# Changing a minibinder against a VbhA domain, round by round

The surface covered on this target, a bacterial antitoxin VbhA domain-containing protein, is mostly helical. Leucines and valines form nonpolar patches, with a tyrosine-bearing loop, acidic residues and arginines nearby. A 79-residue minibinder lays its second helix across this surface, with support from its first and third.

Target sequence: MSPASTSTHPADTYEDILAALSPQERRLVHDVVVSGAIEGYTPDRESVARLADLASGKITGDQYRAELLASVRHHAQP

Starting binder: MTFREELRELRAELRKNPLFPKFFFRAKSAFIFAKRRGEKSPDELKAEKKEFLRELRKAVPPEESSRLERMEKIIDRII

In silico complex, binder last:
């Protein structure tokens, strides 16, 4: 099965976010994005921005996971 | 089952619910970064995974259980 994507290239939507990171932080985020792409998922700009905040320490891992749970709870409601 | 076979099955499950790839990506990312920071022991990471998945199971419909089981296996290989 070949699901079609109508989205633009992900790098075109978040390169500025990556450019603002230190080289080490950028490498961490890039590695995770590549891992998602191998699994068939291309993260949107919001997902990359949150990952960058985690990588740079602007939010904690606890905050990141709490935000994820809140998002899941919202989408699980009718 | 090999790791590559696990990824193939995960892709099939992700195609069934397009919102789940976003959640899986974020969950995996959280544990990759927790591992890289090195501030928590493997036992602490496993405990955090169990608590996280327990909360996630409460938030998702029962038909998502197989996806959560696969997510746990992937996280286990990371931590």
């Amino acid at each position: 099965m070949s699901p079609a994507s109508t989205s633009t290239h992900p790098a075109d939507t978040y390169e500025d976010i990556l450019a603002a990171l230190s080289p080490q932080e950028r490498r961490l985020v890039h590695d995770v994005v590549v891992s998602g792409a191998i699994e068939g998922y291309t993260p949107d700009r919001e997902s990359v921005a949150r990952l960058a905040d985690l990588a740079s320490g602007k939010i904690t891992g606890d905050q990141y996971r709490a935000e994820l749970l809140a998002s899941v709870r919202h989408h699980a409601q009718p | 089952m090999t790791f590559r076979e696990e990824l193939r099955e995960l892709r099939a499950e992700l195609r069934k619910n397009p919102l789940f790839p976003k959640f899986f990506f974020r969950a995996k990312s959280a544990f990759i970064f927790a591992k890289r920071r090195g501030e928590k022991s493997p036992d602490e990471l496993k405990a955090e995974k169990k608590e996280f998945l327990r909360e996630l199971r409460k938030a998702v419909p029962p038909e998502e259980s197989s996806r959560l089981e696969r997510m746990e296996k992937i996280i286990d290989r990371i931590i």

All structures and rankings here come from computational prediction, and none is confirmed by experiment. Each round changes the parent sequence, the best binder so far, and is compared with it.

## Round 1: Phe25Tyr + Glu48Leu

Phe25Tyr + Glu48Leu ranks about level with the parent sequence, which stays. Tyrosine keeps the ring against target Val32, Tyr41, Pro43 and Leu51, suggesting room for a hydroxyl. In the binder's third helix, Leu48 replaces a salt bridge to target Arg65 with packing.

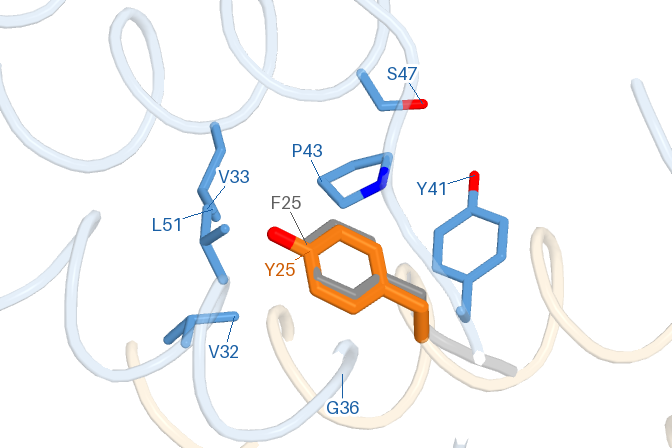
Phe25Tyr, with the old side chain gray, the new one orange, and target residues including Val32, Tyr41 and Leu51 blue. In every panel, a dashed line is a polar contact in that particular model; some don't hold up in repeat predictions, and the text doesn't count them.

## Round 2: Arg11Lys + Phe24Tyr + Phe25Met

With Arg11Lys + Phe24Tyr + Phe25Met, the design ranks lower. In the parent sequence, Arg11 hydrogen-bonds to the backbone of target Ile38, Phe24 grazes target Glu39, and Phe25 sits in a largely nonpolar pocket. Losing that pocket's ring may hurt, but the variant cannot be placed reliably enough to tell.

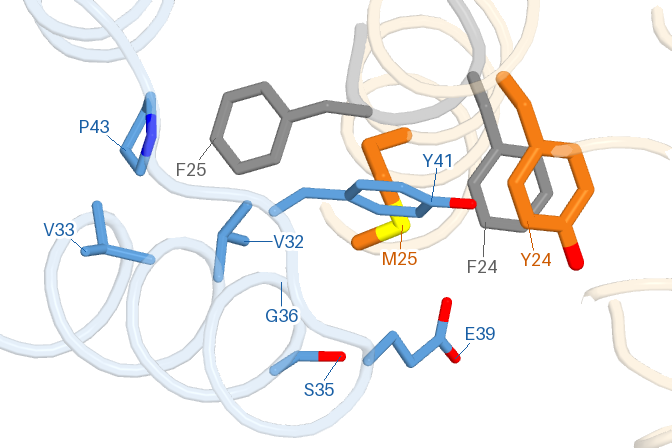
Phe25Met and Phe24Tyr with target Val32, Glu39 and Tyr41.

## Round 3: Arg37Ile

Arg37Ile leaves the ranking essentially unchanged and is not kept. Arginine, late in the second helix, hydrogen-bonds to the backbone of target Leu54, whereas isoleucine finds no lasting partner. That bond may be dispensable, or offset by a new salt bridge from binder Lys40 to target Asp62.

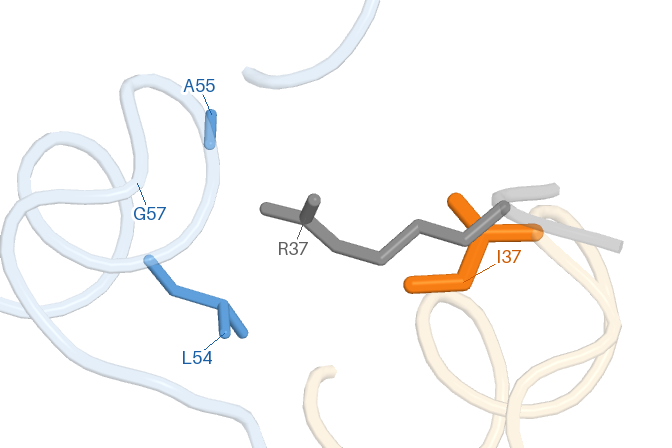
Arg37Ile with target Leu54, Ala55 and Gly57.

## Round 4: Lys28Ser

Lys28Ser ranks lower. The lysine hydrogen-bonds to target Ser35 and forms a salt bridge with target Glu39. The variant's placement is uncertain, but serine is uncharged and probably too short to serve both partners.

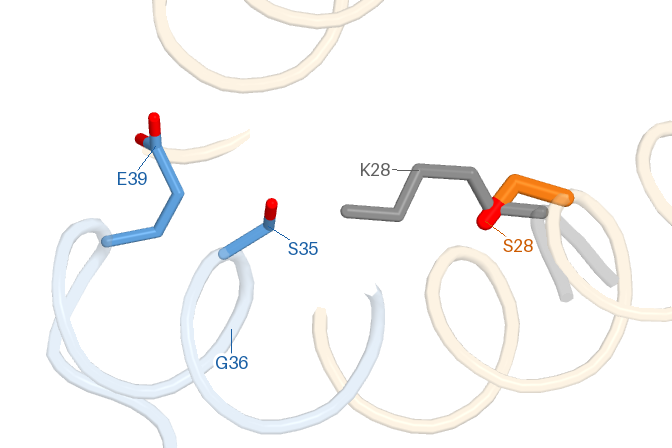
Lys28Ser with target Ser35, Gly36 and Glu39.

## Round 5: Leu10Tyr + Phe23Tyr + Phe25Leu

The combination Leu10Tyr + Phe23Tyr + Phe25Leu ranks lower. In the parent sequence, Leu10 has no steady partner, while Phe23 lies against target Leu68, Ser71, Val72 and His75. A hydroxyl there or the missing ring at binder position 25 could be responsible; no dependable arrangement emerges to distinguish them.

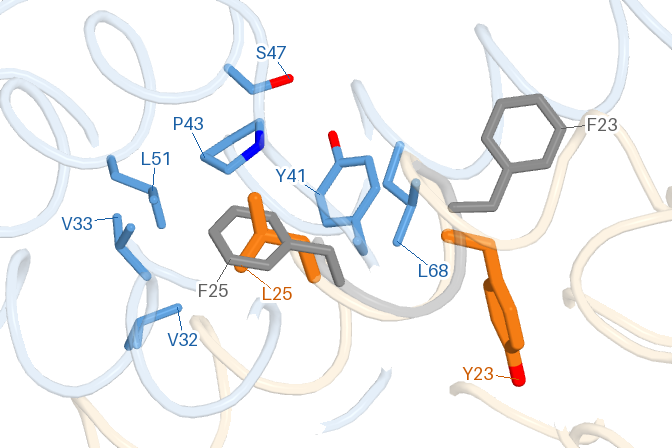
Phe25Leu and Phe23Tyr with target Val32, Tyr41 and Leu68.

## Round 6: Pro21Asp

Pro21Asp ranks higher and enters the parent sequence. Both side chains rest on target Tyr41. Binder Arg11 now joins them, and binder Arg26 gains a backbone hydrogen bond with target Tyr64. Aspartate often suits the start of a helix, so it may help the second helix settle, although its own contacts do not explain the gain.

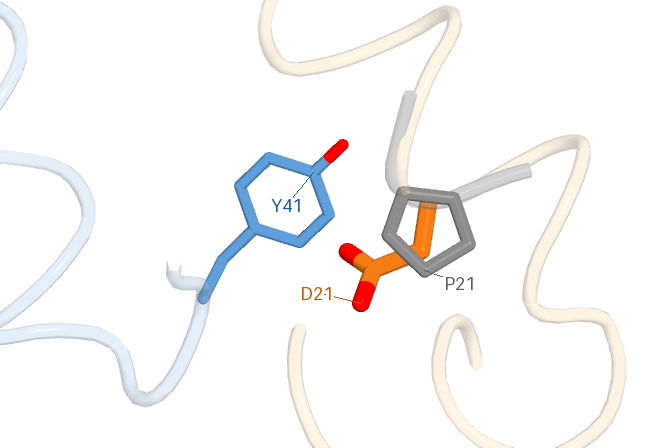
Pro21Asp beside target Tyr41.

## Round 7: Arg11Gln + Phe25Leu

Arg11Gln + Phe25Leu ranks far lower. It removes an arginine that engages target Glu39 and Tyr41, and a ring that spans target Val32, Gly36, Tyr41, Pro43 and Leu51. The new contacts cannot be assigned, but glutamine lacks the charge and leucine the broad, flat face, and either could matter.

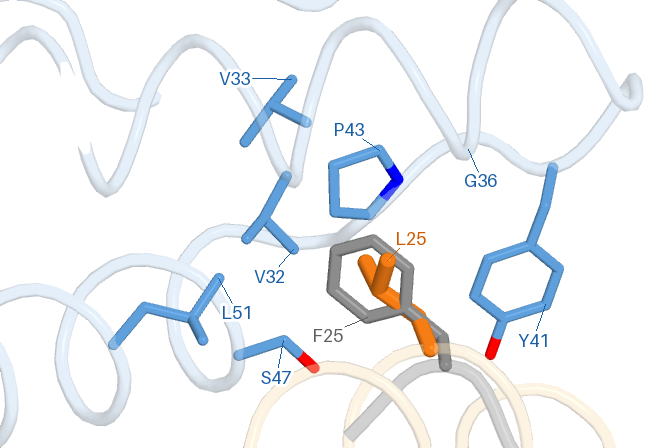
Phe25Leu with target Val32, Gly36, Tyr41 and Leu51.

## Round 8: Phe25Asn + Ser29Tyr + Arg36Val

The binder ranks lower with Phe25Asn + Ser29Tyr + Arg36Val. Small, polar Asn25 retains only target Tyr41, and Val36 gives up a salt bridge to target Asp31. Binder Tyr29 covers target Val32, Gly36 and Leu51, part of the vacated pocket, apparently without making up for the losses.

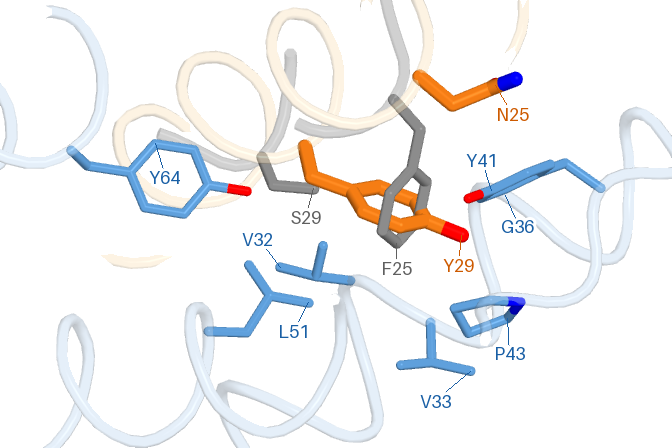
Phe25Asn and Ser29Tyr with target Val32, Gly36, Tyr41 and Leu51.

## Round 9: Phe23Lys + Phe33Leu + Leu56Ile

Phe23Lys + Phe33Leu + Leu56Ile ranks below the parent sequence. Lys23 keeps the old partners but brings a charge beside nonpolar target Leu68 and Val72, a plausible cost. Binder Leu33 touches only target Leu51 and Ala55 from a formerly wider patch, and binder Ile56 loses target Val72. This round cannot separate these effects.

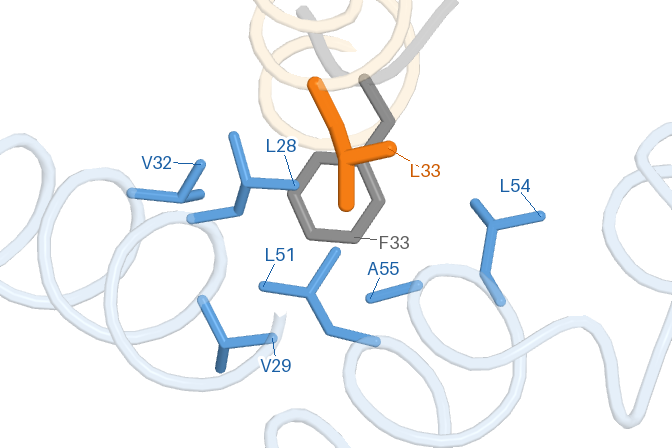
Phe33Leu with target Leu28, Leu51, Leu54 and Ala55.

## Round 10: Arg26Gln + Phe33Leu

Arg26Gln + Phe33Leu ranks higher, and both changes carry forward. Gln26 loses the salt bridge to target Glu46 but keeps hydrogen bonds with target Ser47 and Tyr64. Leu33 covers less than phenylalanine, touching target Leu54 and Ala55, while binder Glu48 adds packing on target Arg65. These contacts do not readily explain the gain, but the leucine now seems an unlikely sole cause of the previous decline.

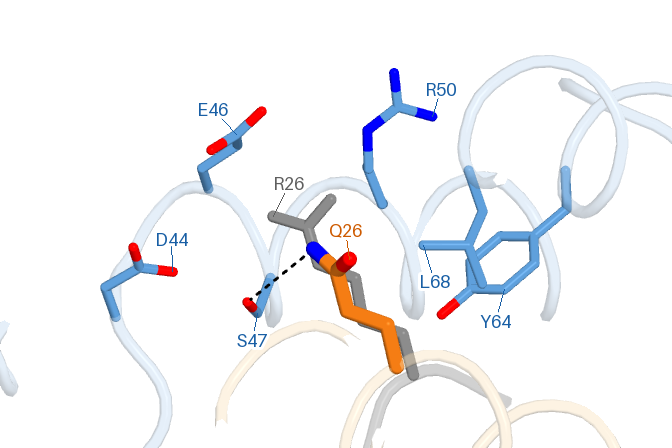
Arg26Gln with target Glu46, Ser47, Tyr64 and Leu68.

## Round 11: Arg4Tyr + Leu19Phe

Adding Arg4Tyr + Leu19Phe gives a design that ranks higher and becomes the parent sequence. Tyr4 rests on target Ile38, which arginine only brushes. Phe19 extends from target His75 to Ser71 and Val72, and binder Phe20 also reaches that histidine. Wider aromatic coverage probably helps, though neither change is tested alone.

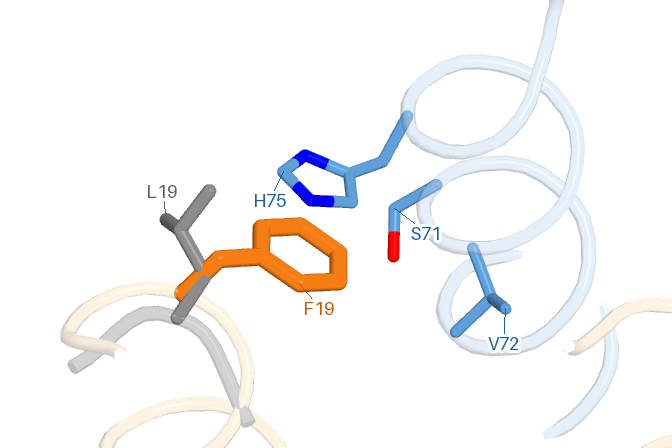
Leu19Phe with target Ser71, Val72 and His75.

## Round 12: Phe25Gln + Arg36Val + Arg37Leu

Phe25Gln + Arg36Val + Arg37Leu ranks much lower. Gln25 hydrogen-bonds to target Glu39 but leaves most of the pocket unfilled. Replacing the arginines removes a salt bridge to target Asp31 and hydrogen bonds to the backbone of target Leu54 and Ala55. The modest nonpolar contacts left behind seem a poor exchange.

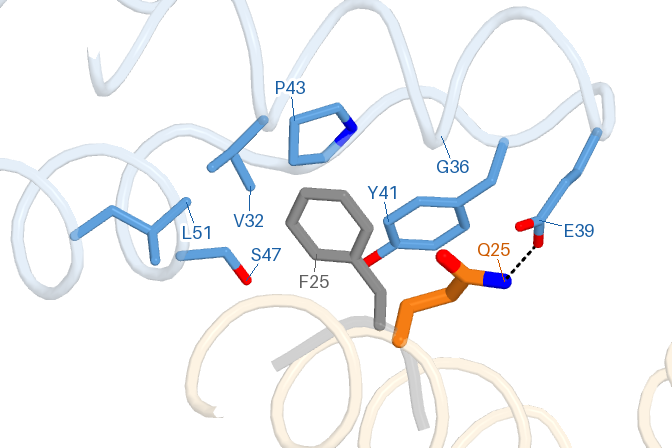
Phe25Gln with target Val32, Glu39, Tyr41 and Leu51.

## Round 13: Arg11Pro + Leu33Met + Glu48Phe

The variant carrying Arg11Pro + Leu33Met + Glu48Phe ranks far lower. Met33 adds target Val32 and Leu51, and Phe48 swaps the salt bridge with target Arg65 for packing. Pro11 loses target Glu39 and Tyr41, and binder Leu7 and Arg8 also lose contacts. Proline lacks a backbone amide hydrogen, so a disturbed first helix is a reasonable suspect.

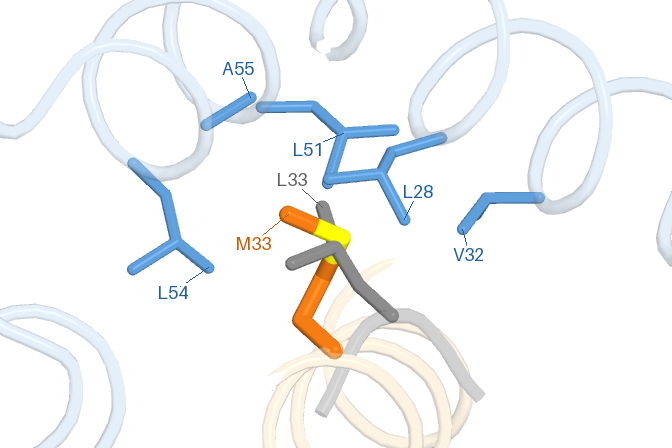
Leu33Met with target Leu28, Val32, Leu51 and Leu54.

## Round 14: Phe23Lys + Ala30Leu

Phe23Lys + Ala30Leu ranks lower. Lys23 gains a hydrogen bond to target Ser71 and Leu30 reaches target Arg65, yet binder Phe19, Phe25 and Ser29 each lose some packing. As in round 9, lysine may be ill suited beside target Leu68 and Val72, though the bulkier Leu30 could also shift the helix.

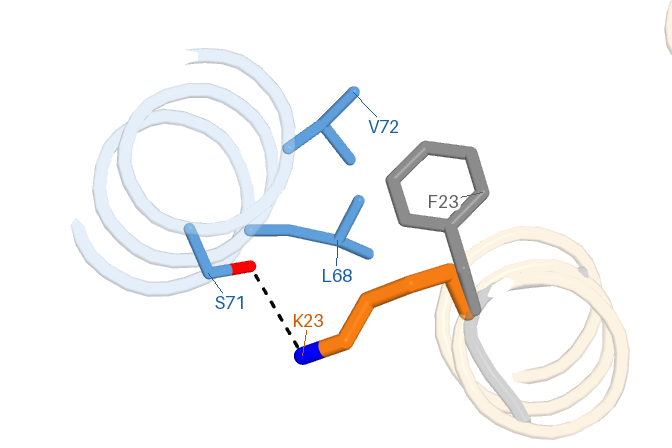
Phe23Lys with target Leu68, Ser71 and Val72.

## Round 15: Phe20Ile + Asp21His

With Phe20Ile + Asp21His, the binder ranks far below the parent sequence. Ile20 loses target His75, while His21 stays on target Tyr41 without aspartate's negative charge. The binder's first helix also loses contacts with target Ile38 and Glu39, suggesting that these positions help align neighboring helices.

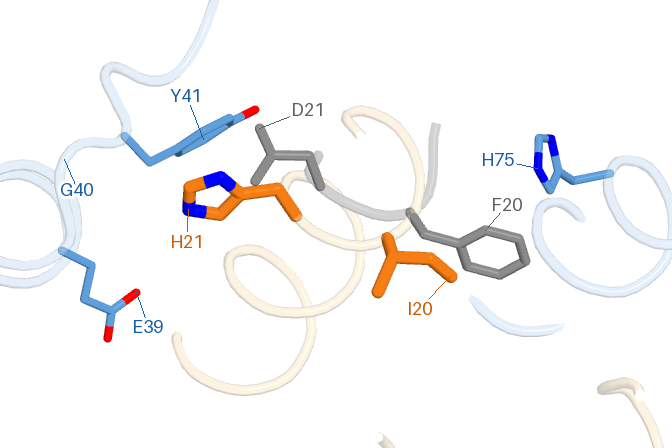
Asp21His and Phe20Ile with target Glu39, Tyr41 and His75.

## Round 16: Glu6Ala + Glu48Asp + Ile78Val

Glu6Ala + Glu48Asp + Ile78Val ranks higher, and all three are kept. The shorter Asp48 preserves the salt bridge to target Arg65 and packs against it, as binder Phe31 now does, despite the like charge of target Asp62 nearby. Binder positions 6 and 78 make no lasting contact before or after, and Tyr4 leaves target Ile38. A closer fit around the arginine may contribute, but no change is isolated.

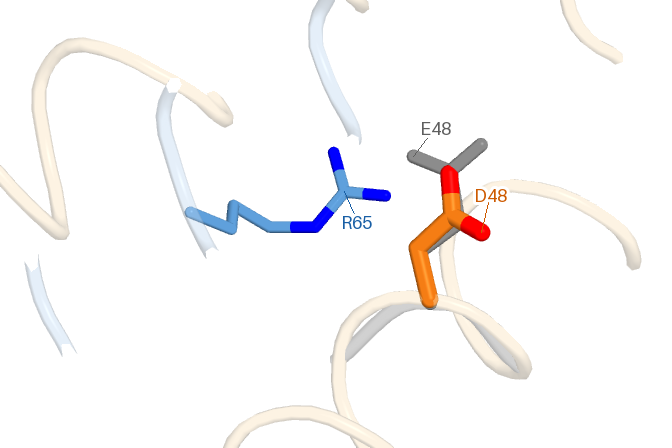
Glu48Asp beside target Arg65.

## Round 17: Tyr4Arg + Phe24Ile + Phe52Leu

Tyr4Arg + Phe24Ile + Phe52Leu ranks much lower. Binder position 4 has no steady partner either way, and Ile24 picks up target Tyr41. Leu52 retains target Leu68 and Leu69 but misses Arg65, while binder Arg11 loses its salt bridge to target Glu39. Either lost phenylalanine ring might be important for seating the helices.

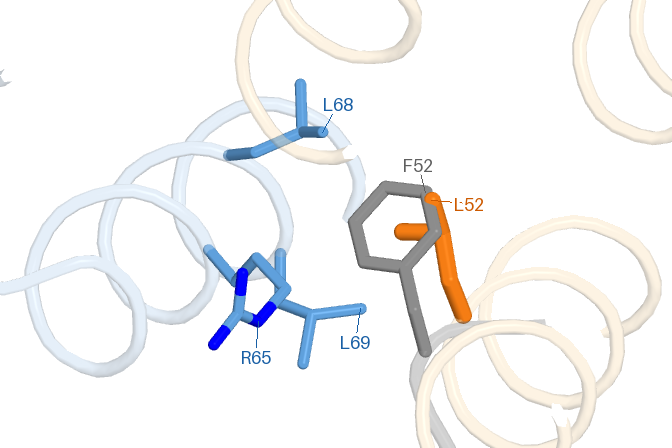
Phe52Leu with target Arg65, Leu68 and Leu69.

## The resulting design

The best design comes from round 16 and carries Arg4Tyr + Glu6Ala + Leu19Phe + Pro21Asp + Arg26Gln + Phe33Leu + Glu48Asp + Ile78Val. It ranks far higher than the start, and its interface is predicted with confidence.

Final binder: MTFYEALRELRAELRKNPFFDKFFFQAKSAFILAKRRGEKSPDELKADKKEFLRELRKAVPPEESSRLERMEKIIDRVI

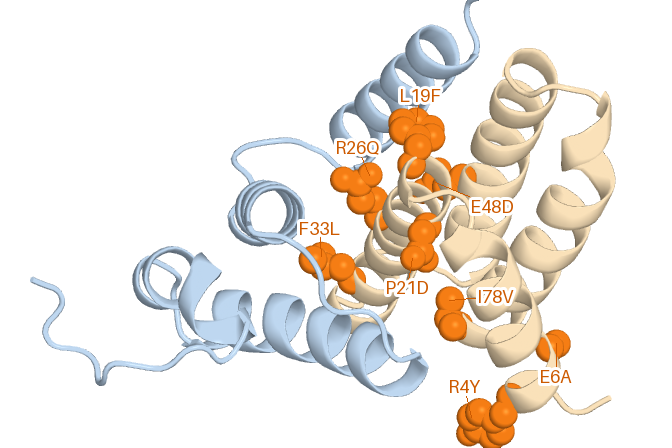
The final complex, with the target pale blue, the binder pale orange and side chains that differ from the start as orange spheres.

## What this target wants from a binder

The predictions favor aromatic side chains along the binder's second helix. Position 25 suits phenylalanine, and apparently tolerates tyrosine, among target Val32, Tyr41, Pro43 and Leu51. Binder Phe19, Phe20 and Phe23 cover the target helix from Leu68 to His75, while Phe52 in the third helix meets target Arg65, Leu68 and Leu69.

Around this core, they favor binder Lys28 and Arg11 facing target Glu39, and Asp21 beside target Tyr41. Lys28 and Asp21 have the clearest support, from single changes. The best design also pairs Asp48 with target Arg65, sets neutral Gln26 by target Tyr64, and needs only leucine at position 33 against target Leu54 and Ala55.

The predictions argue against shortening binder Lys28 to serine. They also disfavor designs with a nonaromatic residue at 25, lysine at 23, proline at 11, or rings removed at 20, 24 and 52, although that evidence comes from combined changes. An extra local contact is not enough in itself: the favored designs keep the aromatic core and the charged partners of target Glu39 in place.